Mutating a nanobody against ArsN2

The target is ArsN2, an arsenic resistance N-acetyltransferase from an unclassified Caballeronia. The modelled site takes in its N-terminal segment, nearby strand and helix residues, and the C-terminal tail of the sequence shown.

Target: MLICGAQSADLAQIKALLNENDLPTTDITAQHLGRFLVVRNPQDTIIACVGLERFSDGALLRSLVVAESDRHAGLGRTLLSEAEHAASIDGCTQIWLLTTTAPDFFQRRGYQPIDRSSVPDDVRKSREFSLLCPASATCLHKRLTVICLSERGSP

Starting nanobody: QVQLVESGGGSVQAGGSLRLSCAASGQTLSIKALGWFRQAPGKEREGVAALYLFGHKEYYADSVKGRFTVSLDNAKNTVYLQMNSLKPEDTALYYCAADDSPKRIGIDPEAFDYWGQGTQVTVSA

This is the structural model for those sequences.
Amino acid sequence: MLICGAQSADLAQIKALLNENDLPTTDITAQHLGRFLVVRNPQDTIIACVGLERFSDGALLRSLVVAESDRHAGLGRTLLSEAEHAASIDGCTQIWLLTTTAPDFFQRRGYQPIDRSSVPDDVRKSREFSLLCPASATCLHKRLTVICLSERGSP
Amino acid sequence: QVQLVESGGGSVQAGGSLRLSCAASGQTLSIKALGWFRQAPGKEREGVAALYLFGHKEYYADSVKGRFTVSLDNAKNTVYLQMNSLKPEDTALYYCAADDSPKRIGIDPEAFDYWGQGTQVTVSA
Repeated sequence: MLICGAQSADLAQIKALLNENDLPTTDITAQHLGRFLVVRNPQDTIIACVGLERFSDGALLRSLVVAESDRHAGLGRTLLSEAEHAASIDGCTQIWLLTTTAPDFFQRRGYQPIDRSSVPDDVRKSREFSLLCPASATCLHKRLTVICLSERGSP
Repeated sequence: QVQLVESGGGSVQAGGSLRLSCAASGQTLSIKALGWFRQAPGKEREGVAALYLFGHKEYYADSVKGRFTVSLDNAKNTVYLQMNSLKPEDTALYYCAADDSPKRIGIDPEAFDYWGQGTQVTVSA
């Protein structure tokens, strides 16, 4: 299995996976998929995904899900780590997220609770932050090391 | 650990086509880029094409641009190199490579950590 960027044709499968796991889907468009990662099984079915929304100096991590039948062998941990790596390459210095059900999972991976009022205004005004997640969701934050890619490679 | 196995090499007349395959196994979830490289006799290994999985970004050497296409079959953990309009100067041993910790973007051989054994491509005039 590989972790790959989502394509616009993946929209329906991603929404289905999120709906089956009680995660918000109403704001997700084909444009959002440019910052989604997916994992497919050998039958070409999407079994896990994670999304990022980019803001001035960081990203909002969202829509991290692994299909219930495939929750084993640390796939969620690996997918989170790959999303963090992608954010670091994109120049993000930090990640925010909201979770109701999994605060311990993220805290074991270096995320810390923060007050929602300390989150930048552009992030707080996002649909995920302002409308879609319940007010009871825990707000978590992690600082990232920015990865500066070498100019020696030839694009 | 990542293991890479190339196939699809062979002999072809100039102007012909070949498709190379590279099957990845092992810790494949860590792969962020897959690339194709080649080494002709008496020359250094050079980059041919690379695919970055997270943005679907493709990189090509100028000498192959428009003739070669890299692609991925996610379900099979397999990257392909479609080679069209082949020329005698494309004759080389072709390698698949993977990068699990990109510090550089592109087709520089030094950027890739895991390597296959290679498959021979020979193009007759």

Numbering is sequential along each chain and follows no antibody scheme. The binder's CDR1 and CDR2 loops start out against the target's N-terminal segment and a helix, while CDR3 meets the tail. All structures and effects come from computed predictions, not measurements.

1. Q: What does L29K/I31L/P102G/I107P do to affinity? A: It lowers predicted affinity sharply, and no reliable pose emerges. In the starting binder, Leu29 rests among target Met1, Leu2, Ile3, Leu75 and Thr78, and Ile31 touches target Leu2, while Pro102 and Ile107 make little or no contact. Lysine probably suits Leu29's largely nonpolar surroundings poorly, but no single mutation can be blamed.

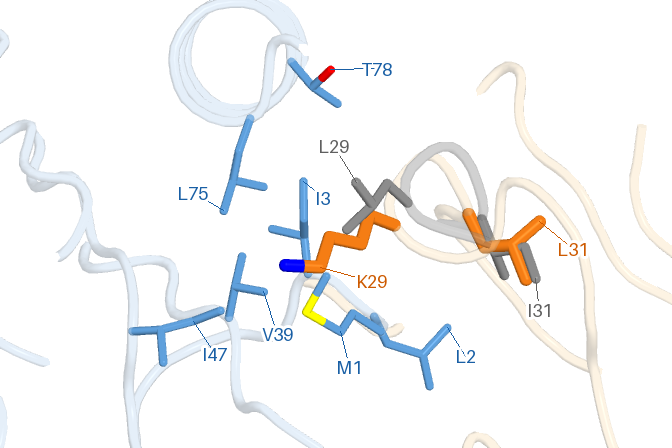
L29K/I31L is overlaid on the earlier pose near target Met1, Leu2, Ile3 and Leu75, with old side chains gray, new ones orange and target residues blue. Only one of the repeated predictions is pictured each time, with dashes for its possible hydrogen bonds; some don't hold up in repeat predictions, and the text doesn't count them.

2. Q: What would you anticipate from S30H/L53S/R104N/I105V? A: A steep decline in predicted binding, with the candidate's placement uncertain. Beforehand, binder Ser30 grazes target Glu82, Leu53 lies against target Leu2 and Cys4, and Arg104 and Ile105 meet the tail. Serine at 53 may give up hydrophobic packing, though that effect is not isolated.

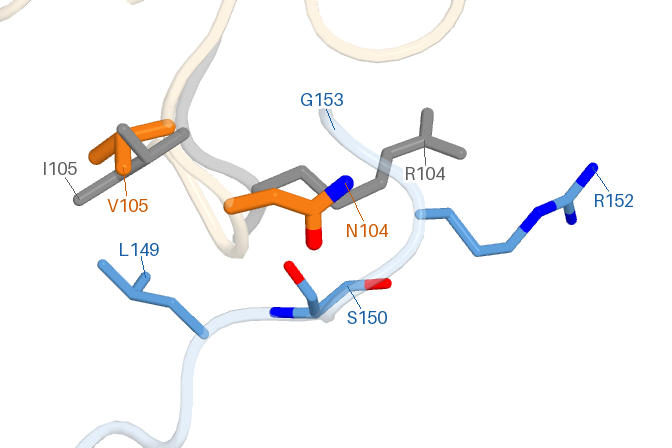
R104N/I105V is overlaid on the earlier pose beside target Leu149, Ser150 and Arg152.

3. Q: Can you say what D100E does to affinity? A: It raises predicted affinity, and this candidate becomes the running best. The CDR3 side chain grows longer and keeps its charge, but neither version holds a contact with the target, so the gain is unexplained.

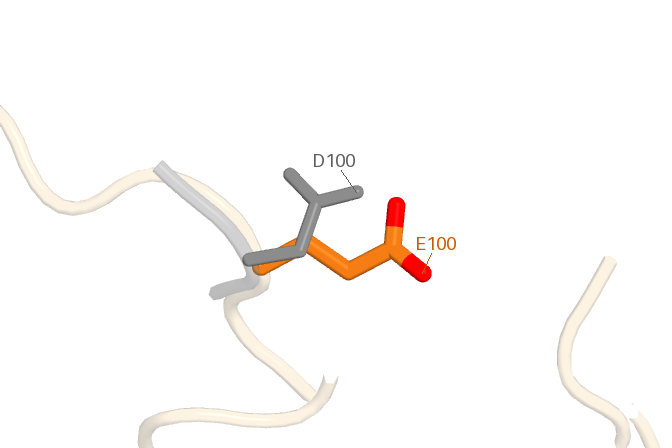
D100E is shown with no target residue close enough to draw.

4. Q: Does A111D weaken or strengthen the binder's grip? A: It greatly weakens the predicted grip. Neither residue at this CDR3 position engages the target. Elsewhere, binder Phe54 leaves target Ala86, while binder Tyr60 and Asn74 reach target Ser154 and Cys4, respectively. These shifts offer no clear explanation.

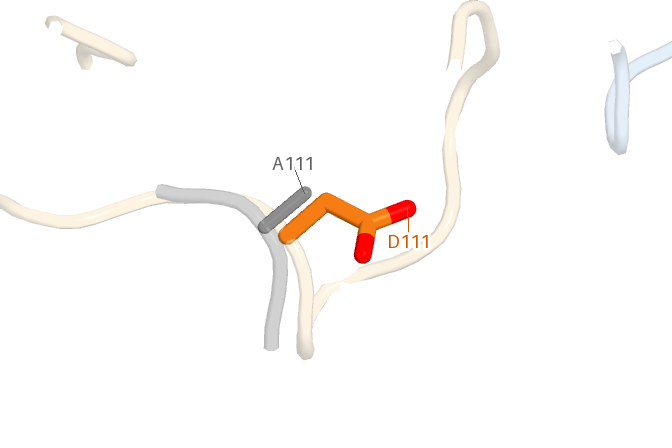
A111D appears with no target residue in drawing range.

5. Q: Is F54L/G55N/I105V/A111D worth trying? A: Probably, since a gain is predicted, and all four mutations join the running best. Binder Leu54 keeps phenylalanine's contacts with target Leu37 and Glu82 but drops Ile3 and Ala86. Binder Val105 retains target Leu149 and a backbone hydrogen bond to Ser150, adds Glu151, and loses a backbone bond to Arg152. Binder positions 55 and 111 make no lasting contact before or after. The source of the gain is unclear, but a mutation that fails alone can evidently belong to a successful set.

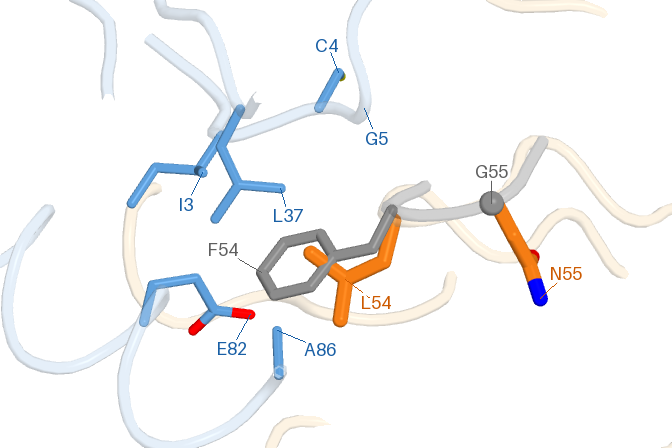
F54L/G55N is shown near target Ile3, Leu37, Glu82 and Ala86.

6. Q: Is binding impaired or enhanced by L53I? A: Predicted binding is impaired. Like leucine, isoleucine in CDR2 touches target Leu2 and Cys4 and pairs its backbone with Gly5. Branching nearer the backbone may fit less comfortably, but the contacts do not show why.

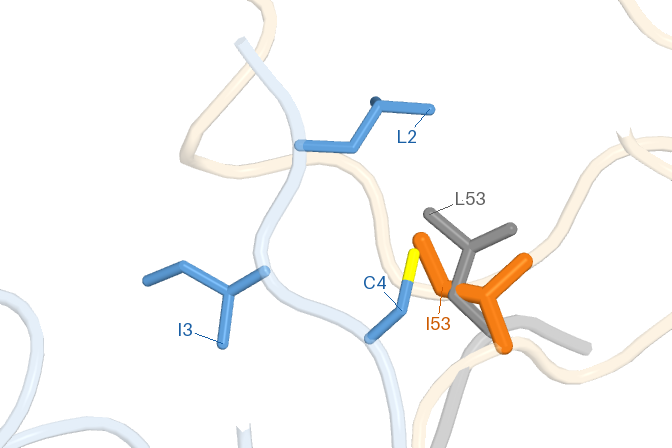
L53I is shown beside target Leu2, Ile3 and Cys4.

7. Q: What does H56F do to affinity? A: Nothing meaningful; predicted affinity holds steady, and the binder keeps His56. Either ring in CDR2 lies against target Gly5 and Gln7. Phenylalanine cannot make histidine's hydrogen bond to the Gly5 backbone, which suggests that this bond is dispensable.

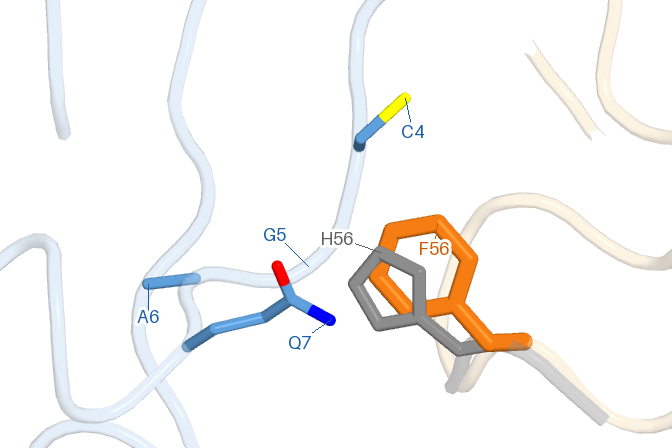
H56F is shown alongside target Gly5, Ala6 and Gln7.

8. Q: What outcome would you expect from L29F? A: A decline in predicted binding. The CDR1 residue stays against target Met1, Ile3, Leu75 and Thr78, but trades Leu2 for Val39. Both side chains are hydrophobic, so size or shape probably makes the difference.

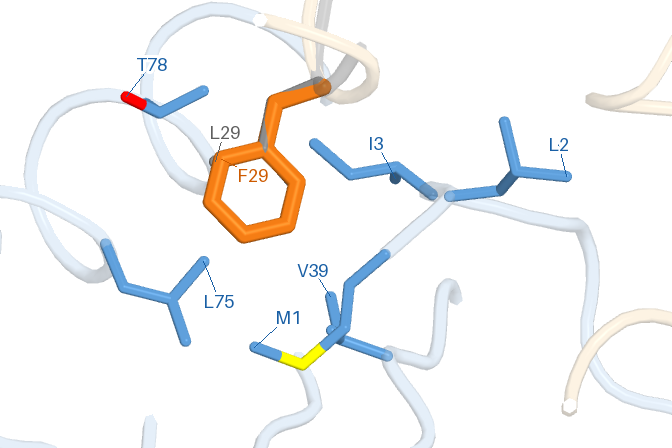
L29F is shown among target Met1, Leu2, Ile3, Val39 and Leu75.

9. Q: How does K103S affect affinity? A: It raises predicted affinity and is carried into the running best. Lysine only brushes target Cys148, Leu149 and Ser150, whereas serine pairs its backbone with Ser150. Binder Ile107 also gains a backbone hydrogen bond to target Arg152, and binder Tyr59 reaches target Glu151. The smaller side chain may let CDR3 settle along the tail, despite bringing binder Arg104 near the similarly charged Arg152.

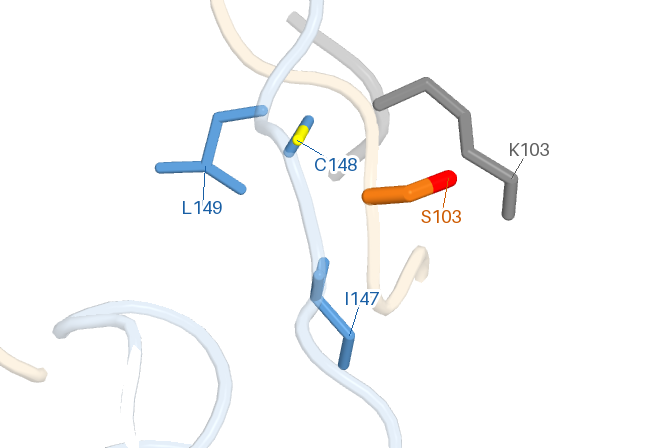
K103S is shown next to target Ile147, Cys148 and Leu149.

10. Q: Does D108T strengthen or weaken the grip? A: It weakens the modelled grip. Binder Asp108 lies against target Arg152 and forms a salt bridge with it; uncharged threonine does neither. Binder Ile107 and Glu110 also lose their bonds to Arg152, suggesting that the aspartate helps organize this part of CDR3.

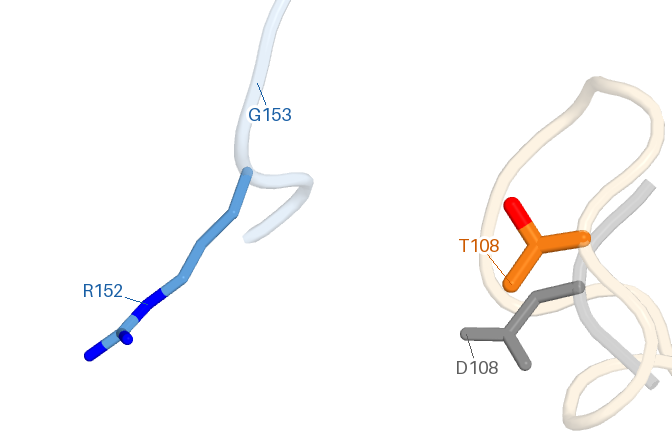
D108T is shown near target Arg152 and Gly153.

11. Q: Is L29Y/L53V/I107K/D108T worthwhile? A: Probably not; binding is predicted to fall steeply, and no dependable pose is found. The mutations alter two binder leucines facing the N-terminal segment and two residues holding target Arg152. D108T is already unfavorable alone, but the shares of the others are unknown.

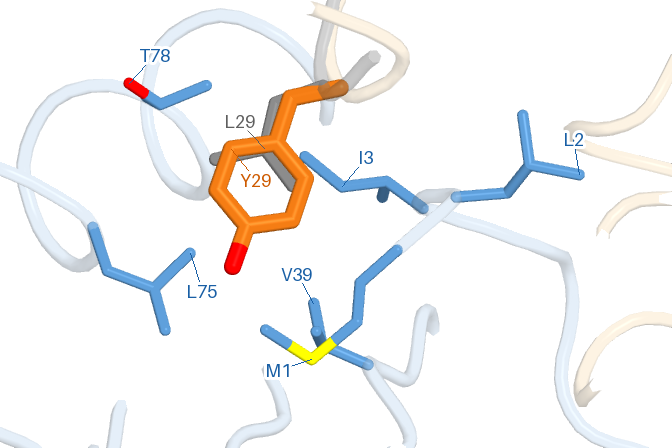
L29Y is shown with target Met1, Ile3, Leu75 and Thr78.

12. Q: Is binding enhanced or impaired by L29I? A: It is severely impaired in the prediction. Isoleucine touches target Met1, Leu2 and Ile3 and adds a backbone bond to Met1, but lacks leucine's contacts with Leu75 and Thr78. Binder Ile107 also releases the tail. Leucine's shape seems better suited to spanning the N-terminal segment and the helix.

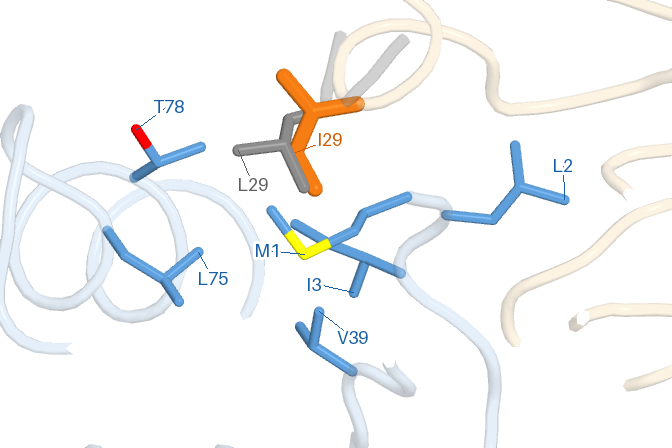
L29I is shown with target Met1, Leu2, Ile3, Leu75 and Thr78.

13. Q: What does P102T do to affinity? A: It lowers computed affinity. Proline's backbone hydrogen-bonds to target His85, and threonine also bonds to that residue, but binder Tyr59 and Ile107 lose their tail contacts. Proline's rigid ring may help hold CDR3 in shape.

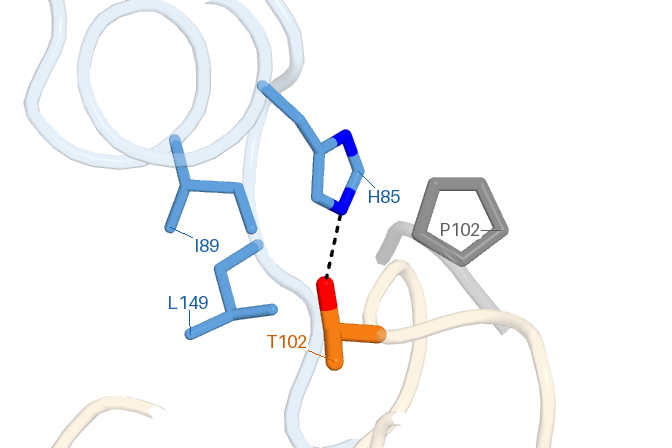
P102T is shown near target His85, Ile89 and Leu149, with the old binder overlaid on the new pose.

14. Q: What would you anticipate from K32N/V105K/G106R/I107Y? A: A large decline in predicted binding. Binder Lys32 forms a salt bridge with target Glu82, which asparagine scarcely reaches. Binder Val105 and Ile107 pair their backbones with the tail, whereas none of the new CDR3 residues keeps hold of the target. Added positive charge near target Arg152 may contribute, though the effects cannot be separated here.

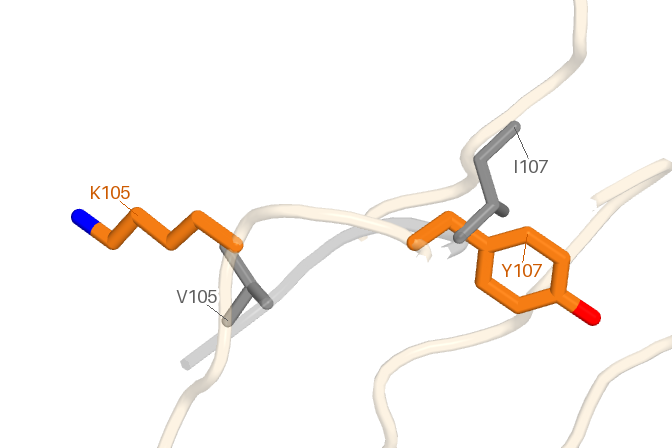
V105K/I107Y is shown with the old binder overlaid on the new pose and no target residue close enough to draw.

15. Q: Can you say what G106K does to affinity? A: It lowers predicted affinity greatly. Glycine lightly touches target Arg152, while lysine finds no stable partner, and binder Tyr59 loses target Glu151. The loop may need glycine's small size and backbone freedom, or Arg152 may repel the new charge.

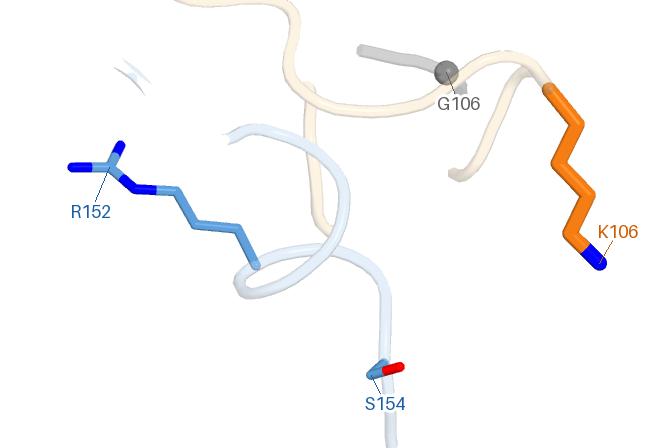
G106K is shown near target Arg152 and Ser154.

16. Q: Does D111S weaken or strengthen the grip? A: It weakens the predicted grip. Although binder Asp111 has no partner when first introduced, in the running best it forms a salt bridge with target Arg152. Serine loses this, and binder Ile107 loses its backbone bond to the same arginine. Given candidate 4, aspartate's value here probably depends on the rest of the binder.

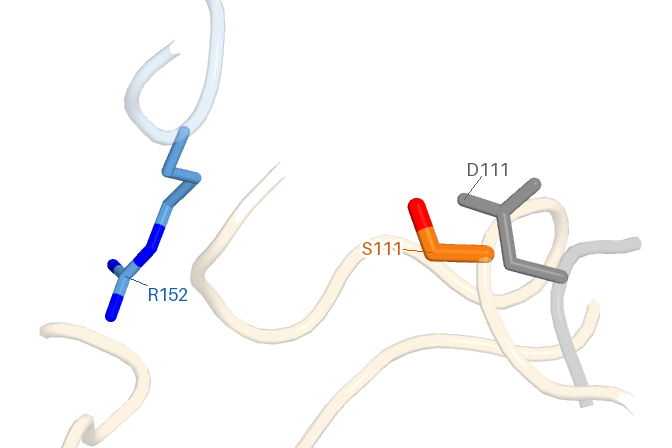
D111S is shown beside target Arg152.

17. Q: Is L54Y/H56R/P102G/S103L worth trying? A: Probably not; a large loss of binding is predicted. Binder Tyr54 trades target Leu37 for Ile89 and gains a backbone bond to Gly5, while binder Arg56 approaches the like charge of target Arg40. Binder Gly102 keeps the bond to target His85, but binder Leu103 and Val105 lose theirs to target Ser150. Repulsion and poorer backbone pairing are both plausible causes.

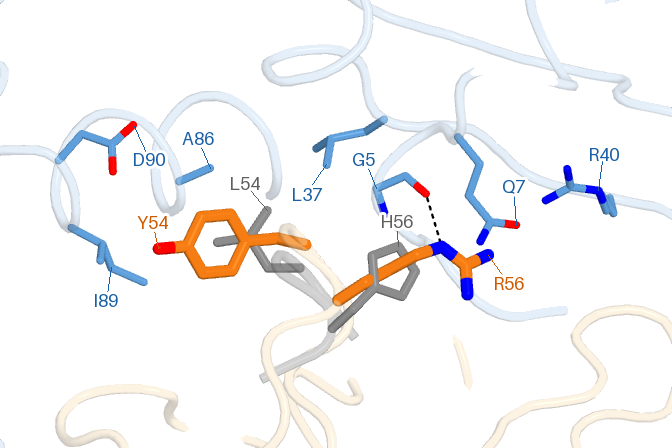
L54Y/H56R is shown among target Gly5, Gln7, Leu37, Arg40, Ala86 and Ile89.

18. Q: Is binding impaired or enhanced by K32S? A: Predicted binding is badly impaired. Lysine in CDR1 bridges to target Glu82 and lies against His85, whereas short, neutral serine reaches neither. Binder Glu110 and Asp111 also lose their salt bridges to target Arg152, so the lysine may steady the wider interface.

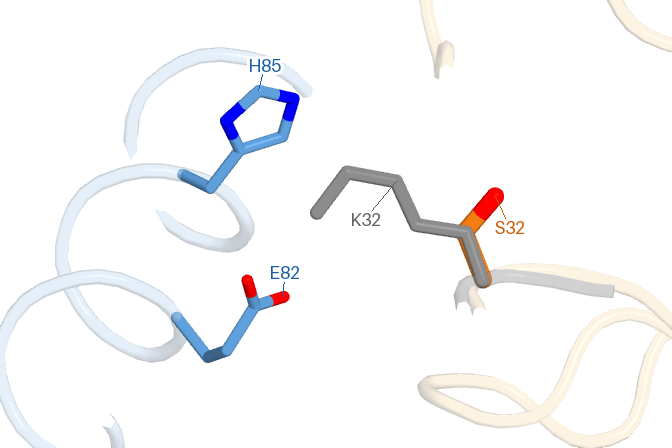
K32S is shown near target Glu82 and His85.

The best design overall is candidate 9, which carries F54L/G55N/D100E/K103S/I105V/A111D. It is predicted to bind far better than the starting nanobody, with a confidently modelled interface.

Final nanobody: QVQLVESGGGSVQAGGSLRLSCAASGQTLSIKALGWFRQAPGKEREGVAALYLLNHKEYYADSVKGRFTVSLDNAKNTVYLQMNSLKPEDTALYYCAADESPSRVGIDPEDFDYWGQGTQVTVSA

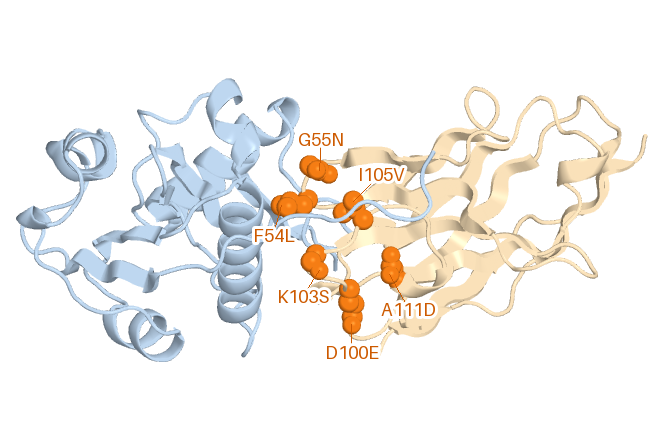
The whole final complex shows the target in pale blue, the binder in pale orange and the side chains that differ from the start as orange spheres.

At the target's N-terminal segment and helix, the predictions favor leucine at binder positions 29 and 53, where even isoleucine falls short, and lysine at 32 to pair with target Glu82. Position 56 accepts histidine or phenylalanine. Binder Leu54 and Val105 supply nonpolar packing, though they are supported only as part of a set, and Glu100 is favored without a direct contact.

Along the tail, the predictions favor a CDR3 whose backbone pairs with target Ser150 and Arg152, with proline at 102, small serine at 103 and glycine at 106. Acidic binder side chains at 108, 110 and 111 engage Arg152, although Asp111 appears to help only in a suitable background. The predictions argue against removing salt bridges, reshaping the leucines at 29 and 53, or adding bulky positive residues to the middle of CDR3.